Scientist: How does a binder grip a surface where oily side chains lie among charged ones? Our target is ribonuclease VapC3 from Pyrobaculum aerophilum, and the binder has 74 residues.

Target: MKLVVDASAIAALYVPEERSEQAERAVSQAQELHTLDLAAYEVANDLWKHARRGLLREDEASNMLEELWEFFKALKVHSYAEVLKDAFALALKHGVTVYDAAYVALAEKIGGKLLTLDRQLAEKFPALVTP

Starting binder: SPRARRQYALRMMQRLARITVILFLIRYGAEKRDGTLTPGSLRLIVDAIFEIKAALARVTAQVAEEDAEEDARQ

Backbone model:
Amino acid sequence: MKLVVDASAIAALYVPEERSEQAERAVSQAQELHTLDLAAYEVANDLWKHARRGLLREDEASNMLEELWEFFKALKVHSYAEVLKDAFALALKHGVTVYDAAYVALAEKIGGKLLTLDRQLAEKFPALVTP
Amino acid sequence: SPRARRQYALRMMQRLARITVILFLIRYGAEKRDGTLTPGSLRLIVDAIFEIKAALARVTAQVAEEDAEEDARQ
């Protein structure tokens, strides 16, 4: 199965939370893991938020960013240029942000499924989102 | 508490490191099956795995050291 992971799914892999094991299981069972260049900035921003909240020191957040860099090397990372027009059309049609629609558009393009922890997004695209 | 925060950060790093290693192993297996594995690609995968494990070992040791220093002050 080809699996697209969005920023929420990637964050669940490093932030300890109740859905982390579900996300890890889905990722480990996929044959190909895909994401967008957008996700790199989204997860980097998530680390920055953890540092601002005092959950990480700055040096710890920097170390995590280096690990995330290695993580992204193991994924197939797609350019926004591959999906932007389709994402914009989906966002208008379904009333979701272009950011969320971009991951849906990628999943459609590659004939895969989307792993997301965003419940509202999953409800709008149930045929594409993996449980 | 400083100990709770250090343990939280360590857990985050451990989780990411574990998943990253698994992804490189999956990539190795896929490239081997597809016949797309090159000596250069293999070296990058192996080097990345060892670097990740070495970095995690260093962070784990540092956290243990900081916890021990805190215990000694108490």
């Amino acid at each position: 199965m080809k699996l697209v992971v969005d920023a929420s799914a990637i964050a669940a892999l490093y932030v300890p939370e109740e859905r982390s094991e579900q996300a890890e299981r889905a990722v480990s069972q996929a044959q190909e893991l895909h994401t967008l260049d957008l996700a790199a900035y989204e997860v980097a921003n998530d680390l920055w938020k953890h540092a601002r909240r005092g959950l990480l020191r700055e040096d710890e957040a920097s170390n995590m960013l280096e690990e995330l860099w290695e993580f992204f090397k193991a994924l197939k990372v797609h350019s926004y240029a591959e999906v932007l027009k389709d994402a914009f059309a989906l966002a208008l049609k379904h009333g979701v942000t272009v950011y969320d629609a971009a991951y849906v558009a990628l999943a459609e393009k590659i004939g895969g499924k989307l792993l997301t922890l965003d419940r509202q997004l999953a409800e709008k695209f149930p045929a594409l989102v993996t449980p | 508490s400083p100990r709770a925060r250090r343990q939280y950060a360590l857990r985050m790093m451990q989780r990411l490191a574990r998943i990253t290693v698994i992804l490189f192993l999956i990539r190795y297996g896929a490239e081997k099956r597809d016949g797309t594995l090159t000596p250069g690609s293999l070296r990058l995968i192996v080097d990345a795995i060892f670097e990740i494990k070495a970095a995690l070992a260093r962070v784990t040791a540092q956290v243990a050291e900081e916890d021990a220093e805190e215990d000694a002050r108490q």

Colleague: All structures and binding outcomes here are computed, not measured. Substitutions are in the binder, and the contact partners we name are the target's.

Scientist: Binder R5 pairs with target E60, while R15 engages S20 and E24. How does the R5D, R15M mutant stack up against the start?

Colleague: Far behind in predicted binding, with no reliable placement. Both salt-bridging groups are gone, and aspartate may repel E60, but the substitutions' effects cannot be separated.

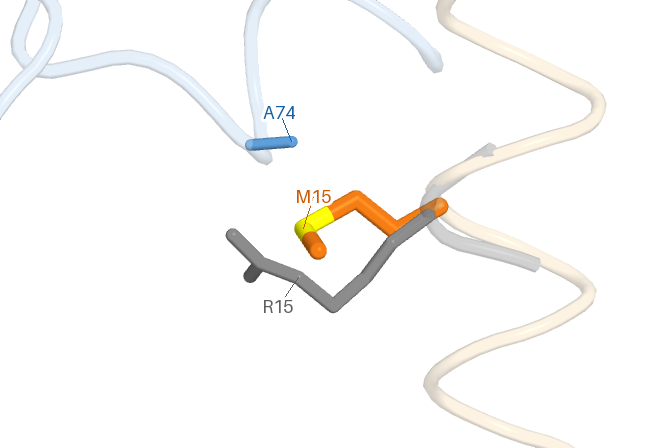
R15M with target A74, old binder overlaid on the new pose; old side chains are gray, new ones orange and target residues blue. The close-ups each come from a single predicted structure, whose polar contacts are dashed; only those that persist from model to model count as bonds in the text.

Scientist: R18 pairs with E24, I19 touches E24 and F71, F24 meets A74, and I26 grazes Q31. Do R18K, I19Y, F24R and I26W hold the target more firmly?

Colleague: Less firmly, by prediction. Y19 hydrogen-bonds to E24, R24 pairs with E70, and W26 bonds to target A30's backbone, but K18 loses its partner. That loss may outweigh the additions.

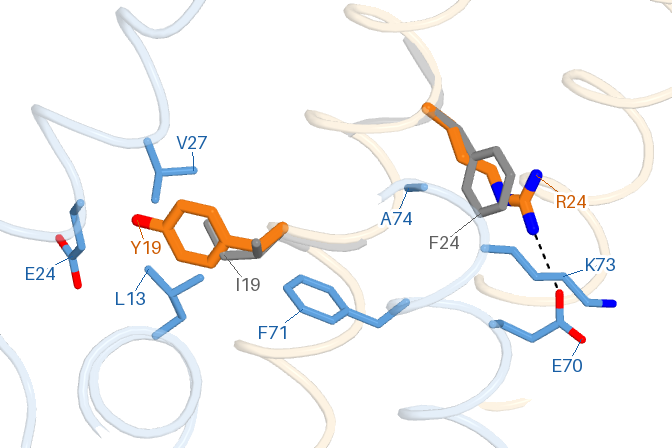
I19Y and F24R with target L13, E24 and E70.

Scientist: R15 also lies against Y14 and P16, L23 against L33 and F71, and F24 against A74, while A48 skims E70. Which way do R15Y, L23Y, F24L and A48N shift predicted affinity?

Colleague: Sharply downward, leaving no dependable pose. The tyrosines may fit poorly, though there are no trustworthy contacts to check.

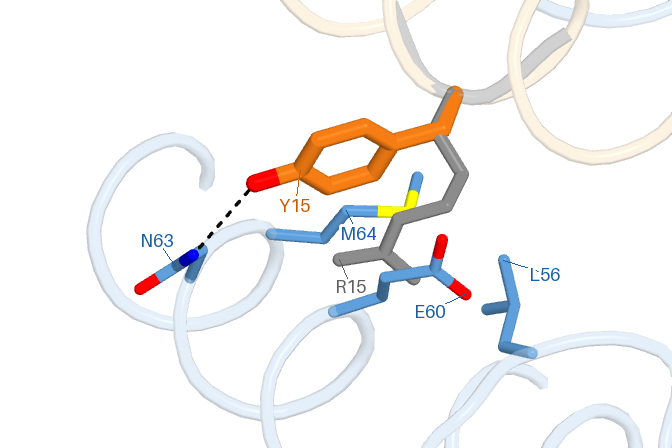
R15Y with target L56, E60 and M64, old binder overlaid on the new pose.

Scientist: A9 touches E60, and T20 and L23 share F71. Up, down or flat for A9K, T20Y and L23W?

Colleague: Predicted binding is far down, again without a credible pose. Three larger side chains probably crowd this face of the first helix.

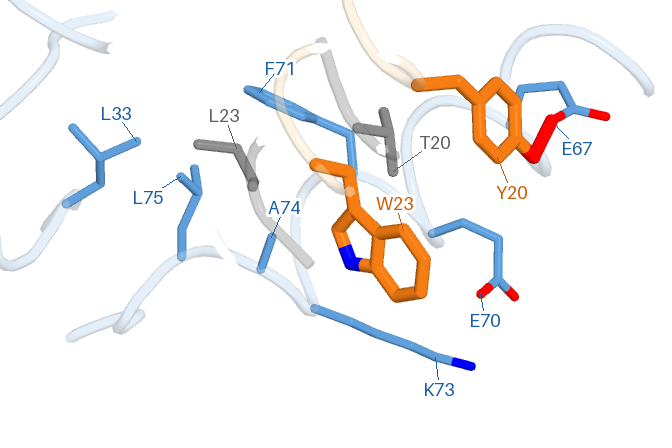
L23W and T20Y with target L33, E70, F71 and A74.

Scientist: I19 sits against E24 and F71, while A48, E51 and I52 on the second helix face E70. How does I19V with A48G, E51R and I52T compare with the start?

Colleague: Far ahead in the predictions, becoming the current lead. V19 contacts L13 and E24, G48 still grazes E70, R51 rests against it, and T52 meets E67. Removing repulsion between glutamates plausibly helps, though no substitution is isolated.

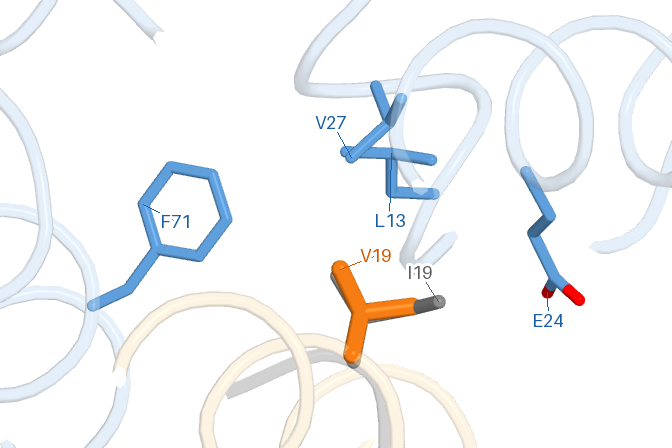
I19V with target L13, E24 and F71.

Scientist: V21 has no lasting partner, and A55 just brushes E67. Do V21I and A55R tighten the grip?

Colleague: Slightly, as modelled, and both carry forward. I21 stays unengaged, while R55 forms salt bridges with target E66 and E67. Its long, positive side chain seems suited to that acidic patch.

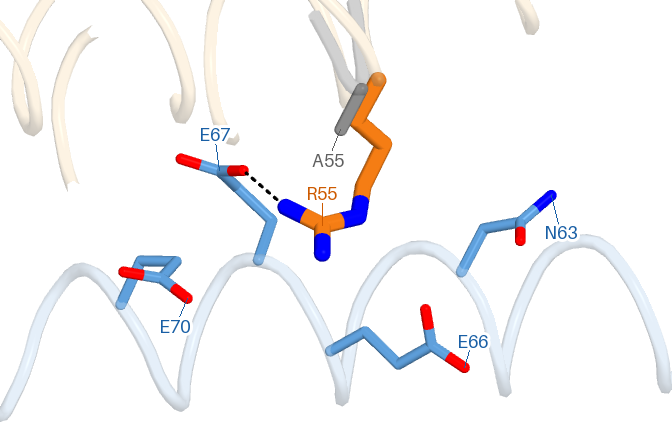
A55R with target E66 and E67.

Scientist: R5 pairs with E60, R18 pairs with E24, and I22 skims S28. Where do R5K, R18Q and I22T move affinity?

Colleague: It is predicted to stay about level, so the current lead stands. K5 only grazes the target, and Q18 and T22 lose touch, suggesting those salt bridges are dispensable.

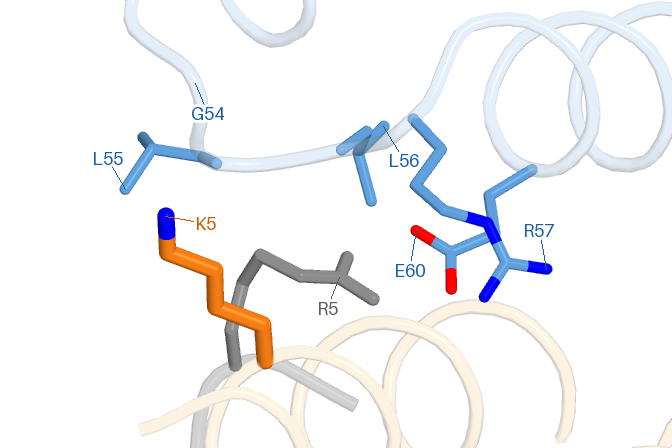
R5K with target G54, L55 and E60.

Scientist: Y8 hydrogen-bonds to H50, R15 engages S20 and E24, binder A30 brushes Q31, and R51 pairs with E70. Up, down or flat for Y8N, R15S, A30Q and R51Y?

Colleague: Essentially flat in the prediction, so none is kept. N8 disengages, S15 and Q30 make glancing contacts, and Y51 lies against E70. A new salt bridge from binder R58 to target E66 may compensate.

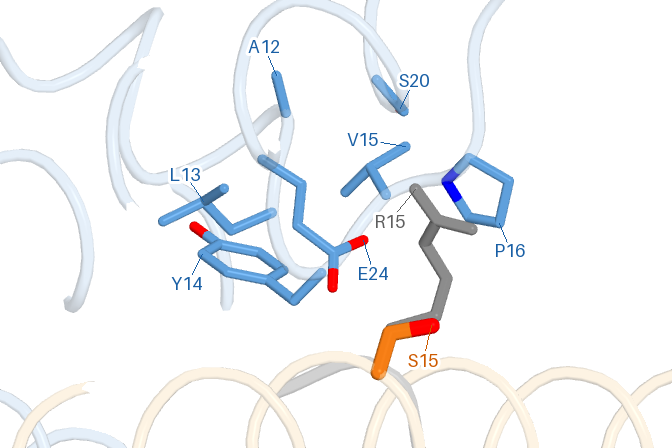
R15S with target L13, Y14, S20 and E24.

Scientist: R5 and R15 pair with E60 and E24, F24 covers E70, K73 and A74, and binder E66 pairs with R57. How do R5E, R15M, F24H and E66Q fare against the current lead?

Colleague: Far behind in computed binding, with no reliable pose. An acid at position 5 may again repel E60, but R15M accompanies it both times.

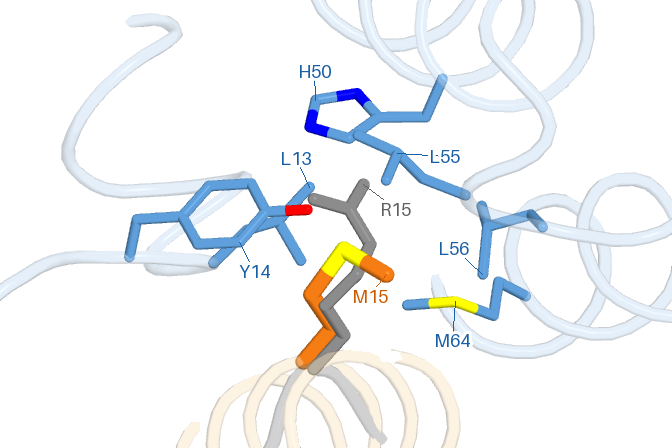
R15M with target Y14, H50 and M64, old binder overlaid on the new pose.

Scientist: F24 covers that same patch, R55 bridges target E66 and E67, and V63 has no regular partner. Is the hold firmer with F24L, R55K and V63A?

Colleague: No, it is predicted to weaken. L24 retains only A74, while K55 keeps both salt bridges. Reduced packing around E70 might matter, but the contacts don't settle the cause.

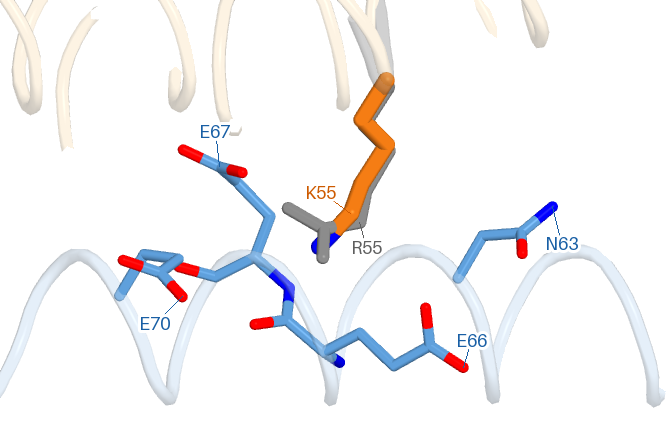
R55K with target E66, E67 and E70.

Scientist: L23 touches V27, L33 and F71, while G40 and A64 lack stable contacts. Which direction for L23A, G40E and A64E?

Colleague: Predicted affinity edges upward, making this the current lead. A23 keeps F71, neither glutamate engages, and binder I26 gains Q31 and E32. A smaller residue may let the helix settle, though its contribution isn't isolated.

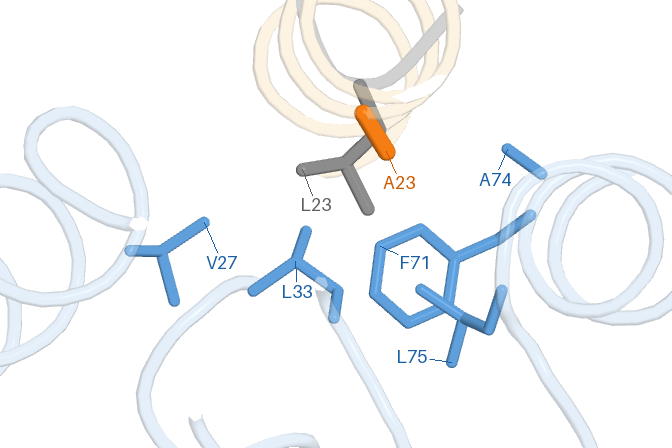
L23A with target V27, L33 and F71.

Scientist: V19 touches L13 and F71, T20 and R55 bond with E67, and V59 meets N63. Up, down or flat for V19I, T20I, R55S and V59A?

Colleague: About flat, as computed, so the current lead stays. I19 adds V27, I20 trades its hydrogen bond for packing, S55 hydrogen-bonds to E67, and A59 disengages. Gains and losses may cancel.

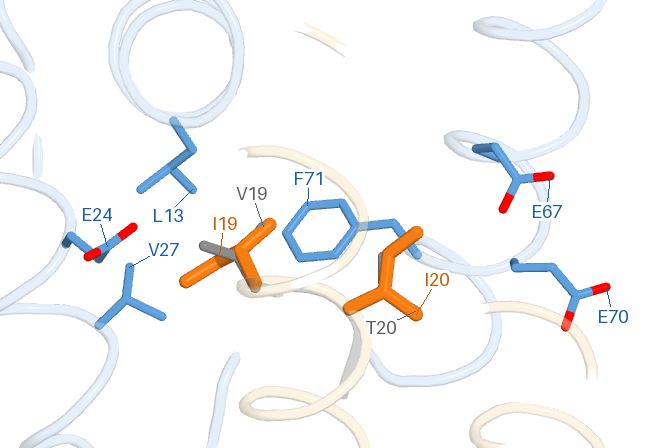
V19I and T20I with target V27, E67 and F71.

Scientist: M12 nestles among Y14, H50, L56 and M64, R27 bonds to K73's backbone, and binder E66 pairs with R57. Where does the M12Y, R27D, E66R mutant stand?

Colleague: Far behind the current lead, by prediction. Y12 loses H50 while gaining V15 and P16, D27 loses the backbone bond, and R66 pairs with D59 but approaches positive R57. Poor fit, the lost bond and repulsion could each contribute.

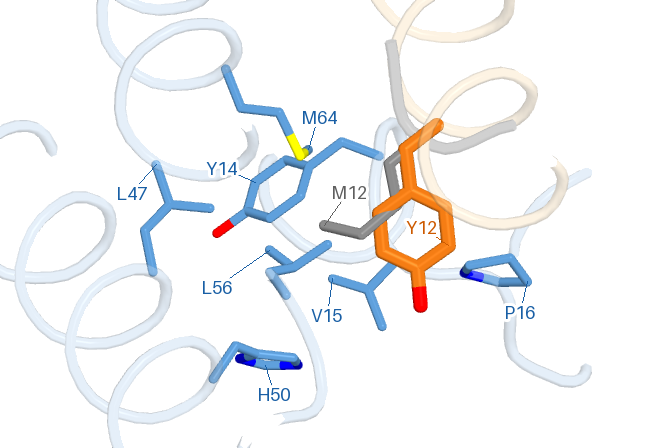
M12Y with target Y14, H50, L56 and M64.

Scientist: T20 bonds to E67, I22 touches S28, A23 meets F71, and R27 holds K73's backbone. Do T20I, I22Q, A23L and R27Q bind more firmly?

Colleague: Less firmly, as modelled. I20 and Q27 lack those hydrogen bonds, Q22 keeps S28, and L23 adds L33 and A74. Since T20I is tolerated in another mutant, I suspect positions 23 and 27.

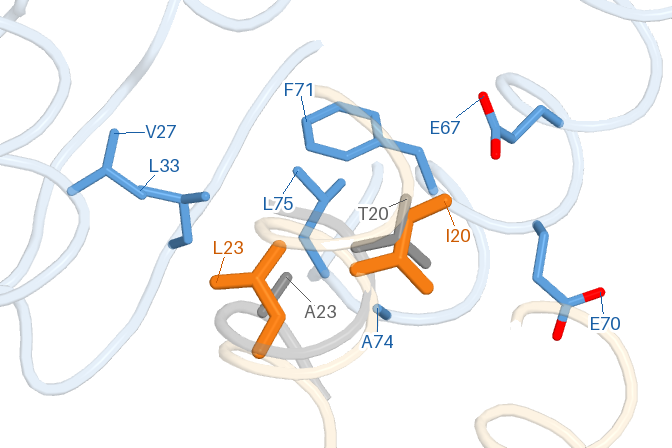
T20I and A23L with target L33, E67, F71 and A74.

Scientist: M13 lies along N63, M64 and E67, F24 covers E70, K73 and A74, and E65 is unengaged. Which way do M13F, F24L and E65R push affinity?

Colleague: Neither way appreciably, the prediction suggests, so none is adopted. F13 keeps the same partners, L24 retains only A74, and R65 stays free. Position 13 apparently has room for a ring, and position 24 can manage without one here.

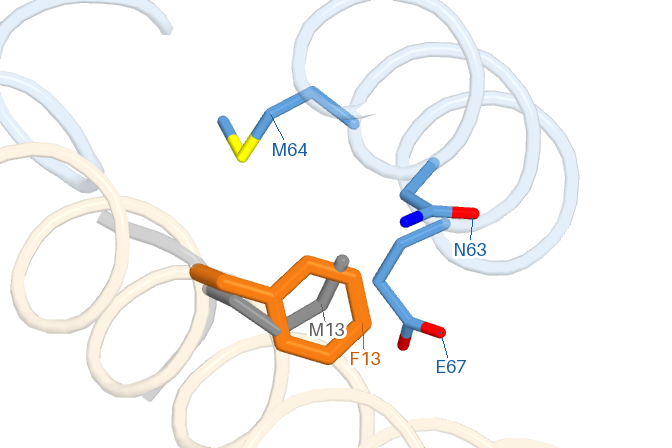
M13F with target N63, M64 and E67.

Scientist: R5 now rests against L55, L56 and R57, and F24 against E70, K73 and A74. Up, down or flat for R5Q and F24Y?

Colleague: Expected binding is roughly flat, and the current lead remains. Q5 hydrogen-bonds to G54's backbone, and Y24 to E70. Such bonds may merely replace those made with water.

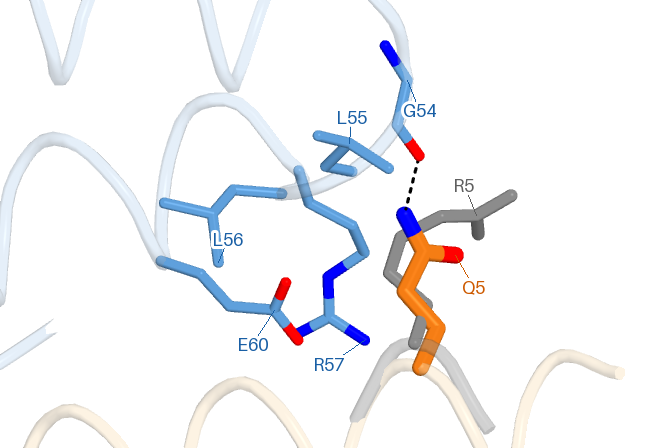
R5Q with target G54, L55 and R57.

Scientist: Which design ranks highest overall?

Colleague: The one carrying I19V, V21I, L23A, G40E, A48G, E51R, I52T, A55R and A64E. It has a confidently modelled interface and is predicted to bind far better than the start.

Its sequence: SPRARRQYALRMMQRLARVTIIAFLIRYGAEKRDGTLTPESLRLIVDGIFRTKARLARVTAQVEEEDAEEDARQ

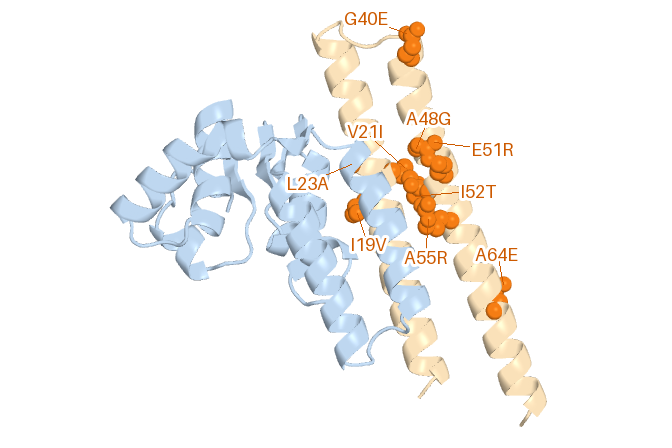
The final complex, target pale blue and binder pale orange, with side chains differing from the start as orange spheres.

Scientist: So what does this target want from a binder?

Colleague: The predictions favor a hydrophobic first-helix face, with M12, M13 and L16 around target M64, and compact residues at 19, 20 and 23 against F71. At the edges, the best design keeps R27 on K73's backbone and binder E66 opposite R57. Facing target E66, E67 and E70, the predictions favor positive or neutral polar side chains at 51, 52 and 55.

They disfavor acids at binder positions 5, 27 and 51, aromatic rings at 12, 19, 20 and 23, and methionine or tyrosine at 15. Because the substitutions come in groups, each of these preferences remains an inference.